Researcher: The target is a DUF3764 domain-containing protein from a Deltaproteobacteria bacterium: MKILASAKITKGWDHWKSVFESDRHKQIRSDAGVDVVGYGYHPETGRAYVVQEVVSMETMQKVMVENQNALDEVGVDMSTMQMIPLEG

The starting binder is a nanobody: DVQLVESGGGLVQPGGSLRLSCAASGDIDIIFRMGWYRQAPGKQRELVATITTKGSPDYADSVKGRFTISRDNAKNTVYLQMNSLRPEDTAVYYCNALFFTRGGNFEEYWGQGTLVTVSS

Folding the sequences together gives this model.
């Protein structure tokens, strides 16, 4: 299933992008079965957006819980996290 | 519904200790993170400490070495042990939780707060 995830970033876009595209974070997603379709940054709201493919919402939730340190490294305000399932 | 119930606040002298508790109950599927924030009169609410489901703590610089956050996974409860209290620690302390609901939503809840007063 396809999920649109977004959150306000806390360490800047350049840092977010560098960490998100790092080999370590790519490996975390690969191990979890999470395929990134695309991502971007919305400067007016300060939010990063990621469209990703995953087998289920339950799998995505487990991945987030198990990798909280990775979320902290990339620099997101978790209180602003939104996840929206997409058709397509 | 979800409820966060704080307890353990009160009046204490400088150098003293208090232990805060926050019990989470209700329609909670998976707790992502819990923590404590505080708000002194005339100031903005600030982070004090957080703890992940794996037990990894993080602290504000102002409380490092004096405060310890811990959790009891069986009870969905977090604790804040506050040692070497100072007058500037006086504030209302709020419990915060980030969690997944059974419907898959990611939500944030706040407790009503517990007052801590540090005064000679």
């Amino acid at each position: 299933m396809k999920i649109l995830a977004s959150a306000k970033i806390t360490k800047g876009w350049d840092h977010w992008k560098s960490v998100f595209e790092s080999d370590r974070h790519k490996q975390i997603r690969s191990d979890a079965g999470v395929d990134v379709v695309g991502y971007g940054y919305h400067p007016e709201t300060g939010r990063a957006y990621v469209v990703q493919e995953v087998v289920s919402m339950e799998t995505m939730q487990k991945v987030m819980v198990e990798n909280q340190n990775a979320l902290d490294e990339v620099g997101v305000d978790m209180s602003t996290m939104q996840m929206i399932p997409l058709e397509g | 519904d979800v409820q966060l119930v704080e307890s353990g606040g009160g009046l204490v002298q400088p150098g003293g200790s208090l232990r805060l508790s926050c019990a989470a109950s209700g329609d909670i599927d998976i707790i992502f993170r819990m923590g404590w924030y505080r708000q002194a009169p005339g100031k903005q609410r600030e982070l004090v400490a957080t703890i992940t489901t794996k037990g990894s703590p993080d602290y504000a610089d102002s409380v490092k070495g004096r405060f310890t956050i811990s959790r009891d996974n069986a009870k969905n409860t977090v604790y804040l042990q506050m040692n070497s209290l100072r007058p500037e620690d006086t504030a209302v302390y709020y419990c915060n939780a980030l969690f997944f609901t059974r419907g898959g939503n990611f939500e944030e809840y706040w407790g009503q707060g517990t007052l801590v007063t540090v005064s000679s």

Numbering each chain sequentially, how does it sit?

Modeller: All structures and outcomes here are computed, not measured. The binder's F32 lies against the target's helical M64, V65, Q68, L71 and M78, and its R33 forms a salt bridge with target D72. In CDR2, T52 and T53 meet target Q68 and V65. In CDR3, L98, F100 and F106 cover a methionine-rich surface including target M78, M81 and M83.

Researcher: With F32Y in CDR1, does the binder hold on as well?

Modeller: Even better, by prediction, so it becomes the running best. Y32 keeps the same neighbours and the backbone hydrogen bond to target Q68. The contacts don't reveal why the hydroxyl helps.

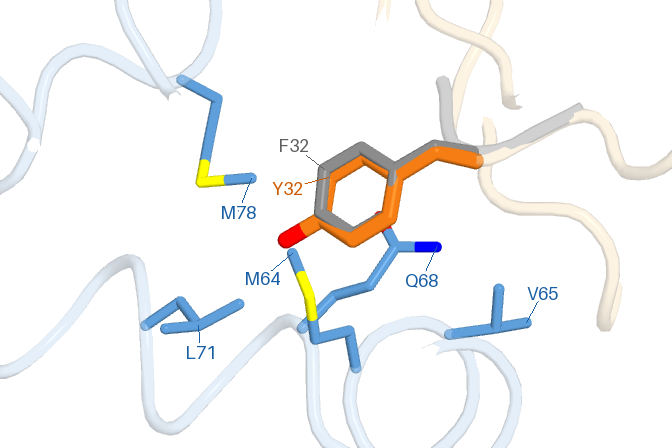
F32Y beside target M64, V65, Q68, L71 and M78, with the old side chain gray, the new orange and the target blue. Each close-up shows one of several predicted models, with close polar atoms joined by dashes; only those that persist from model to model count as bonds in the text.

Researcher: Does Y32R strengthen or weaken binding?

Modeller: It is predicted to weaken it greatly, leaving no reliable pose. A flexible, charged side chain probably replaces the ring poorly among largely hydrophobic neighbours.

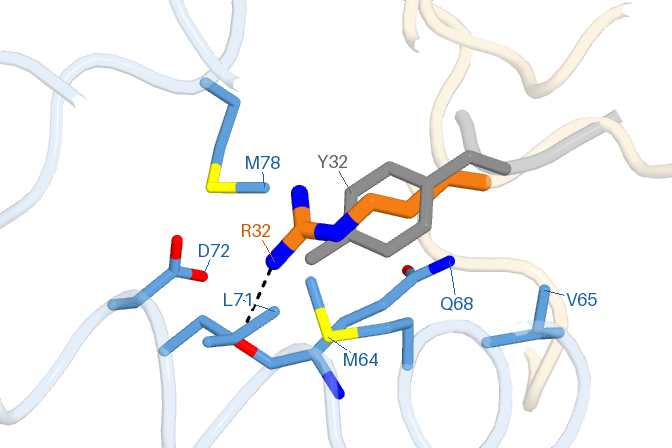
Y32R beside target M64, V65, Q68, L71, D72 and M78.

Researcher: Does Y32V raise, lower or preserve binding?

Modeller: It lowers predicted binding sharply, and the placement becomes uncertain. Valine is hydrophobic but presumably too short to span the patch. Y32 stays.

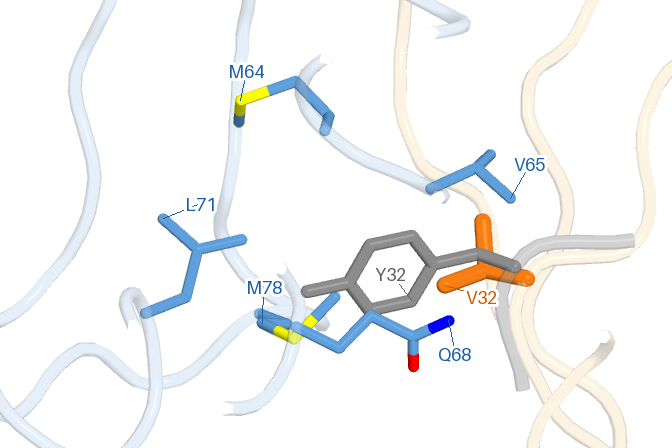
Y32V beside target M64, V65, Q68, L71 and M78.

Researcher: Does D29S/S56D improve affinity?

Modeller: Yes, predicted affinity improves, and both carry forward. In CDR1, D29 only grazes target Q61, whereas S29 hydrogen-bonds to it, as does the binder's T101 backbone. The binder's I30 and F100 gain packing against target V65, while L98 loses target M78 and S79. Position 56 in CDR2 makes no lasting contact, so serine is the likelier cause, though this step doesn't isolate it.

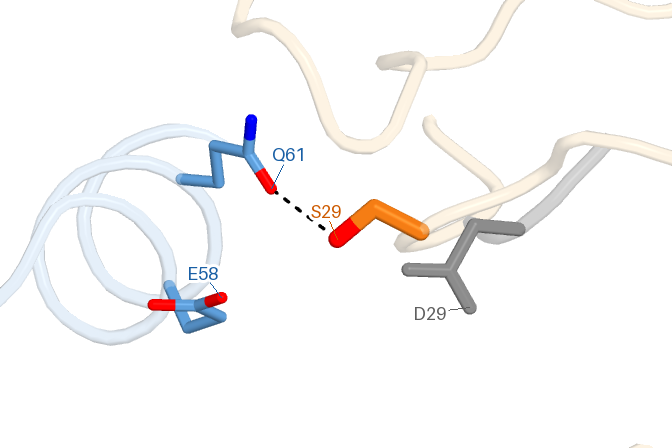
D29S beside target E58 and Q61.

Researcher: Does Y32M/R33N/R102H/G103W make the binder less sticky?

Modeller: Yes, far less in the prediction, with no dependable pose. The swaps remove the ring at 32 and R33's hydrogen bond to target Q68, and alter CDR3 positions skimming target Q61 and M83. Their effects can't be separated.

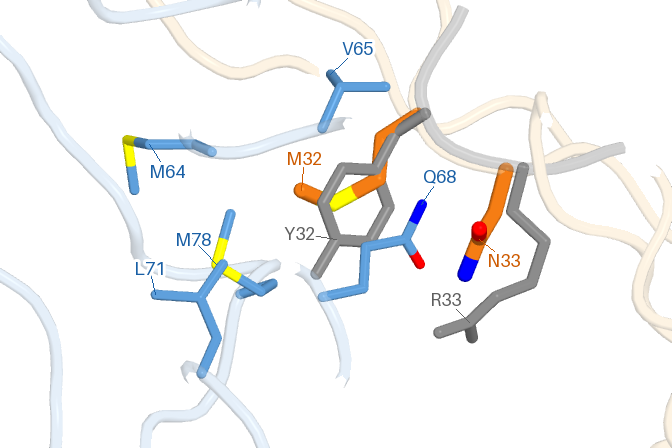
Y32M/R33N beside target M64, V65, Q68, L71 and M78.

Researcher: Does binding get worse or better with F106A?

Modeller: Better, by prediction, giving a new running best. The ring's packing against target M78 and S79 goes, but A106 still touches target M81 and gains a backbone-to-backbone hydrogen bond with it. The binder's L98 regains M78 and S79, and F100 reaches M78, though R33 loses its bond to target Q68. Less bulk may let CDR3 settle closer.

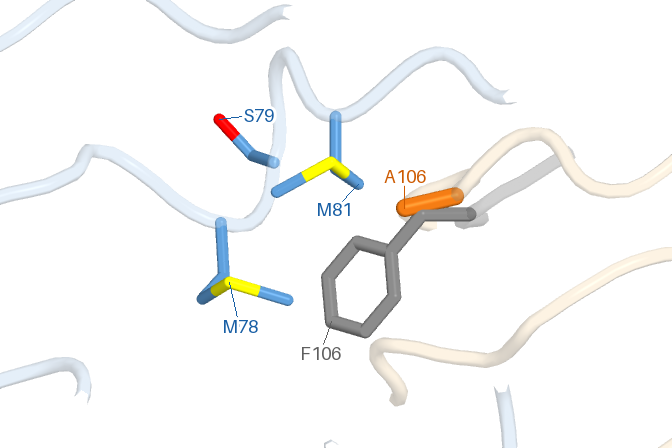
F106A beside target M78, S79 and M81.

Researcher: Does T53G in CDR2 hold on as well?

Modeller: It is predicted to hold better, and is kept. Threonine rests against target V65, while glycine merely brushes V65 and Q68. Lost packing doesn't explain a gain; backbone freedom might.

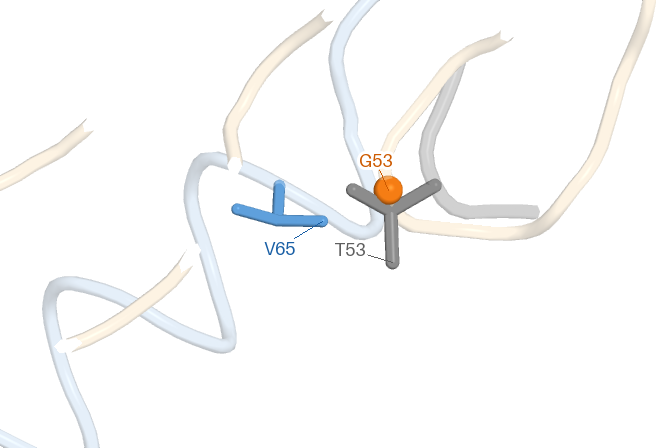
T53G beside target V65.

Researcher: What does P57L/D58N/F99I/T101L do to binding?

Modeller: It strengthens predicted binding, and all four join the running best. Positions 57 and 58 in CDR2 and 99 in CDR3 make no lasting target contact before or after. L101 keeps the backbone bond to target Q61, and the binder's A106 loses its packing on target M81. These contacts leave the gain unexplained.

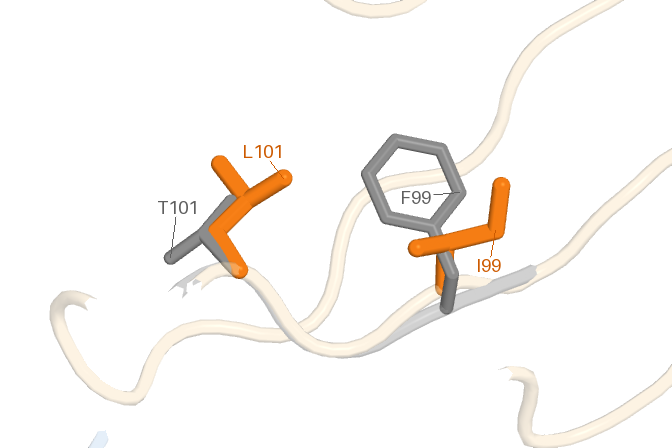
T101L/F99I, with no target residue near enough to draw.

Researcher: Does F100Y raise or lower binding?

Modeller: It lowers predicted binding steeply. F100 nestles among target Q61, M64, V65, M78, M81 and M83, while Y100 keeps only Q61 and M83. This methionine-lined site probably accommodates a polar hydroxyl poorly, unlike the site around binder position 32.

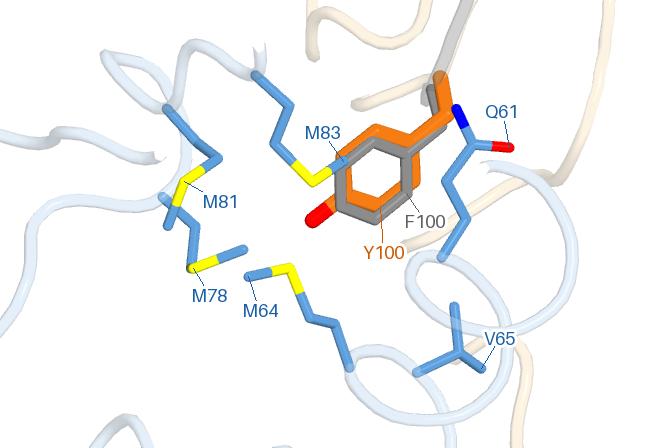
F100Y beside target Q61, M64, V65, M78, M81 and M83.

Researcher: Does G103S in CDR3 improve affinity?

Modeller: No, predicted affinity is about level, so glycine stays. Either residue only skims target M57 and M83, suggesting room for a small side chain but little reward.

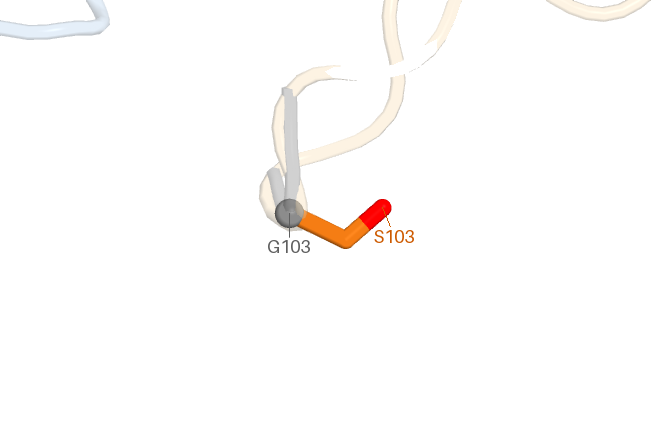
G103S, with no target residue near enough to draw.

Researcher: Is D56E/L57P/A106S/E108D less sticky?

Modeller: Yes, it is modelled as less sticky and set aside. S106 keeps the backbone pairing with target M81 and adds hydrogen bonds to the backbone of target M78 and M81. E56 now grazes target N69, position 57 stays clear, and 108 still brushes target S79. The contacts don't explain the decline, but extra hydrogen bonds evidently guarantee nothing.

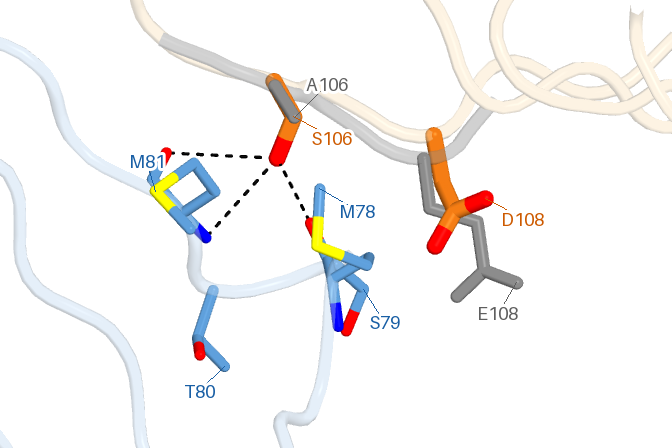
A106S/E108D beside target M78, S79, T80 and M81.

Researcher: Is Y32W/N105L worse or better?

Modeller: Much worse, by prediction. W32 keeps tyrosine's neighbours but loses the backbone bond to target Q68. In CDR3, L105 still meets target Q82 but cannot make asparagine's hydrogen bond to the M83 backbone. The binder's G53 and G104 gain backbone bonds to Q68 and M83 respectively, apparently without compensating. Either swap could be responsible.

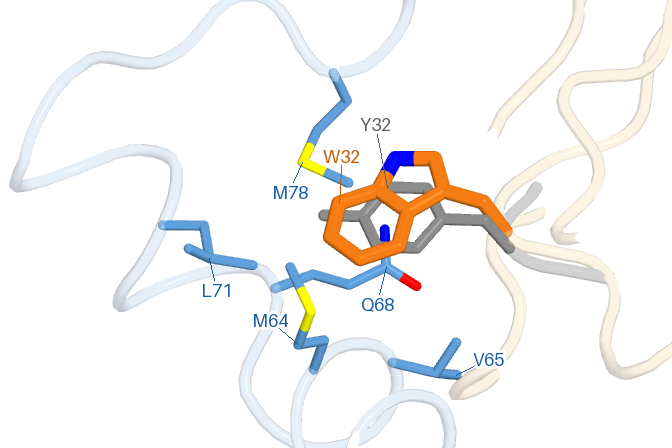
Y32W beside target M64, V65, Q68, L71 and M78.

Researcher: Does S29Y/Y32F/L101T/A106V hold on as well?

Modeller: No, it is predicted to hold far less well, with no trustworthy pose. F32 and T101 both appear in earlier bound models, so suspicion falls on the added bulk at 29 and 106, where the running best hydrogen-bonds to target Q61 and M81. That remains an inference.

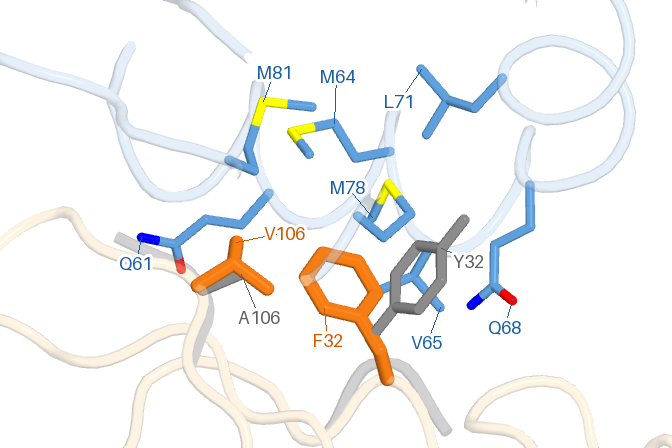
Y32F/A106V beside target Q61, M64, V65, Q68, L71, M78 and M81.

Researcher: Does I31Y in CDR1 strengthen or weaken binding?

Modeller: It weakens predicted binding greatly. I31 only grazes target V65, and Y31 finds no lasting contact. Yet the binder's S29 loses its bond to target Q61, and I30 loses Q61 and K62, although A106 gains packing on target S79 and M81. The larger ring may disturb CDR1's shape.

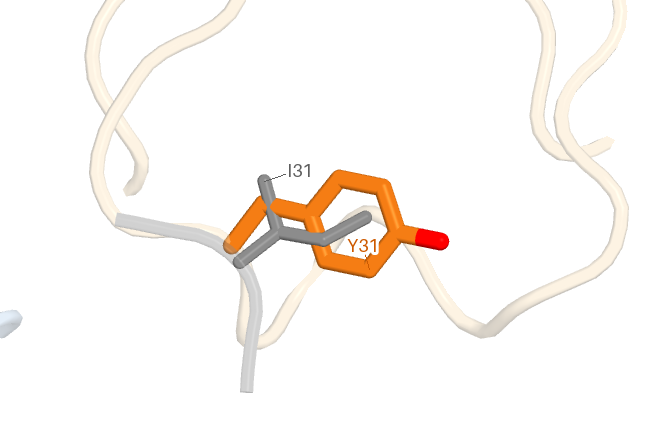
I31Y, with no target residue near enough to draw.

Researcher: Does I30L/I31A/Y32F/A106G raise, lower or preserve binding?

Modeller: It lowers predicted binding drastically, and no clear pose emerges. I30 normally lies against target Q61, K62 and V65. Reshaping it and its neighbours, while loosening the backbone paired with target M81, may unsettle both loops, but no swap is isolated.

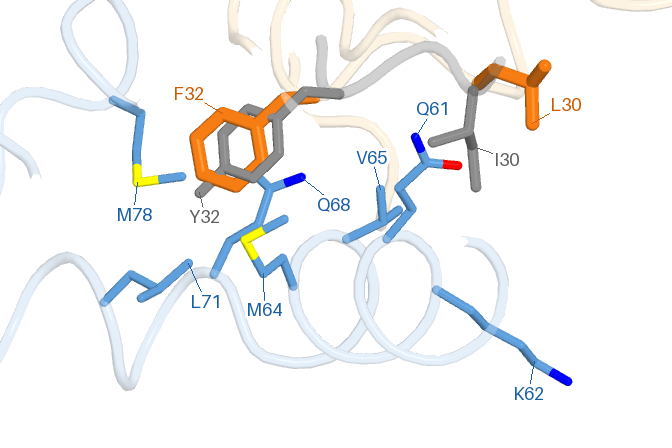
Y32F/I30L beside target Q61, K62, M64, V65, Q68, L71 and M78.

Researcher: Does F100D/L101F improve affinity?

Modeller: No, predicted affinity plunges and the pose is uncertain. Aspartate in the ring's place would bring a charge among the target's methionines, a plausible cause. Changing L101, whose backbone bonds to target Q61, may also contribute.

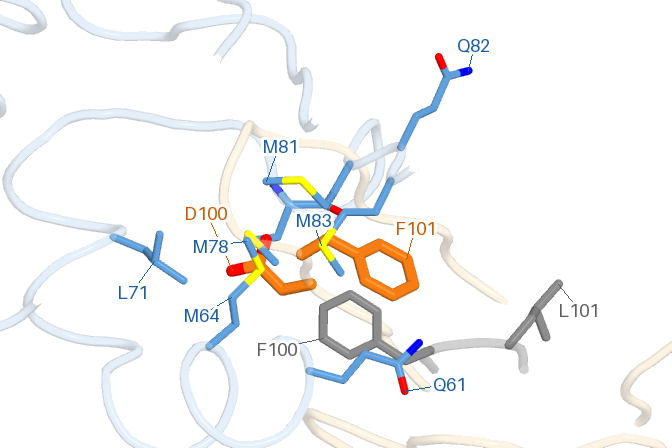
F100D/L101F laid onto the earlier design's pose, beside target Q61, M64, L71, M78, M81, Q82 and M83.

Researcher: Is I30L/Y32G/G104D/N105S less sticky?

Modeller: Far less, by prediction, without a convincing pose. Glycine removes the ring at 32, which could suffice given the valine result. The other swaps alter I30's packing, add charge near target M57, Q61 and M83, and shorten the side chain bonding to M83's backbone.

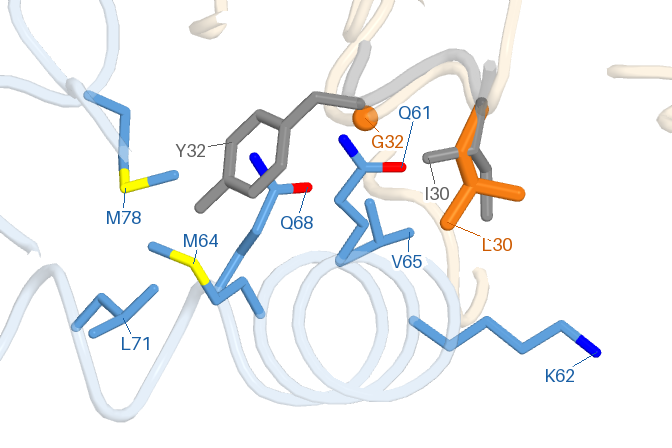
I30L/Y32G beside target Q61, K62, M64, V65, Q68, L71 and M78.

Researcher: Which design is best overall?

Modeller: The one carrying D29S/F32Y/T53G/S56D/P57L/D58N/F99I/T101L/F106A. Its modelled interface is confident, and its predicted binding far exceeds the start's: DVQLVESGGGLVQPGGSLRLSCAASGDISIIYRMGWYRQAPGKQRELVATITGKGDLNYADSVKGRFTISRDNAKNTVYLQMNSLRPEDTAVYYCNALIFLRGGNAEEYWGQGTLVTVSS

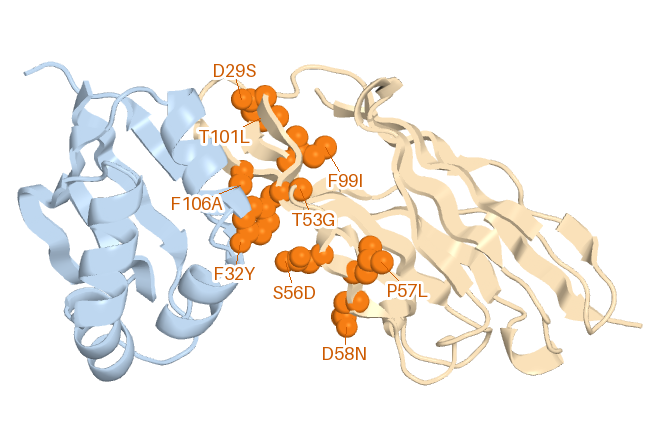
The final complex, with the target pale blue, the binder pale orange and side chains differing from the start as orange spheres.

Researcher: What does this target want from a binder?

Modeller: The predictions favor two aromatic anchors: tyrosine at binder position 32, against target M64, V65, Q68, L71 and M78, and phenylalanine at 100, among the methionines. Binder I30 and L98 add hydrophobic packing, while T52 and K54 meet target Q68 and E66. Hydrogen bonds frame the site: binder S29 and the L101 backbone to target Q61, and binder N105 and the A106 backbone to the backbone of target M83 and M81.

The predictions also favor staying small, with glycine at binder position 53 and alanine at 106. They argue against arginine or valine at 32, a hydroxyl and probably a charge at 100, and tyrosine at 31, even though that position hardly meets the target.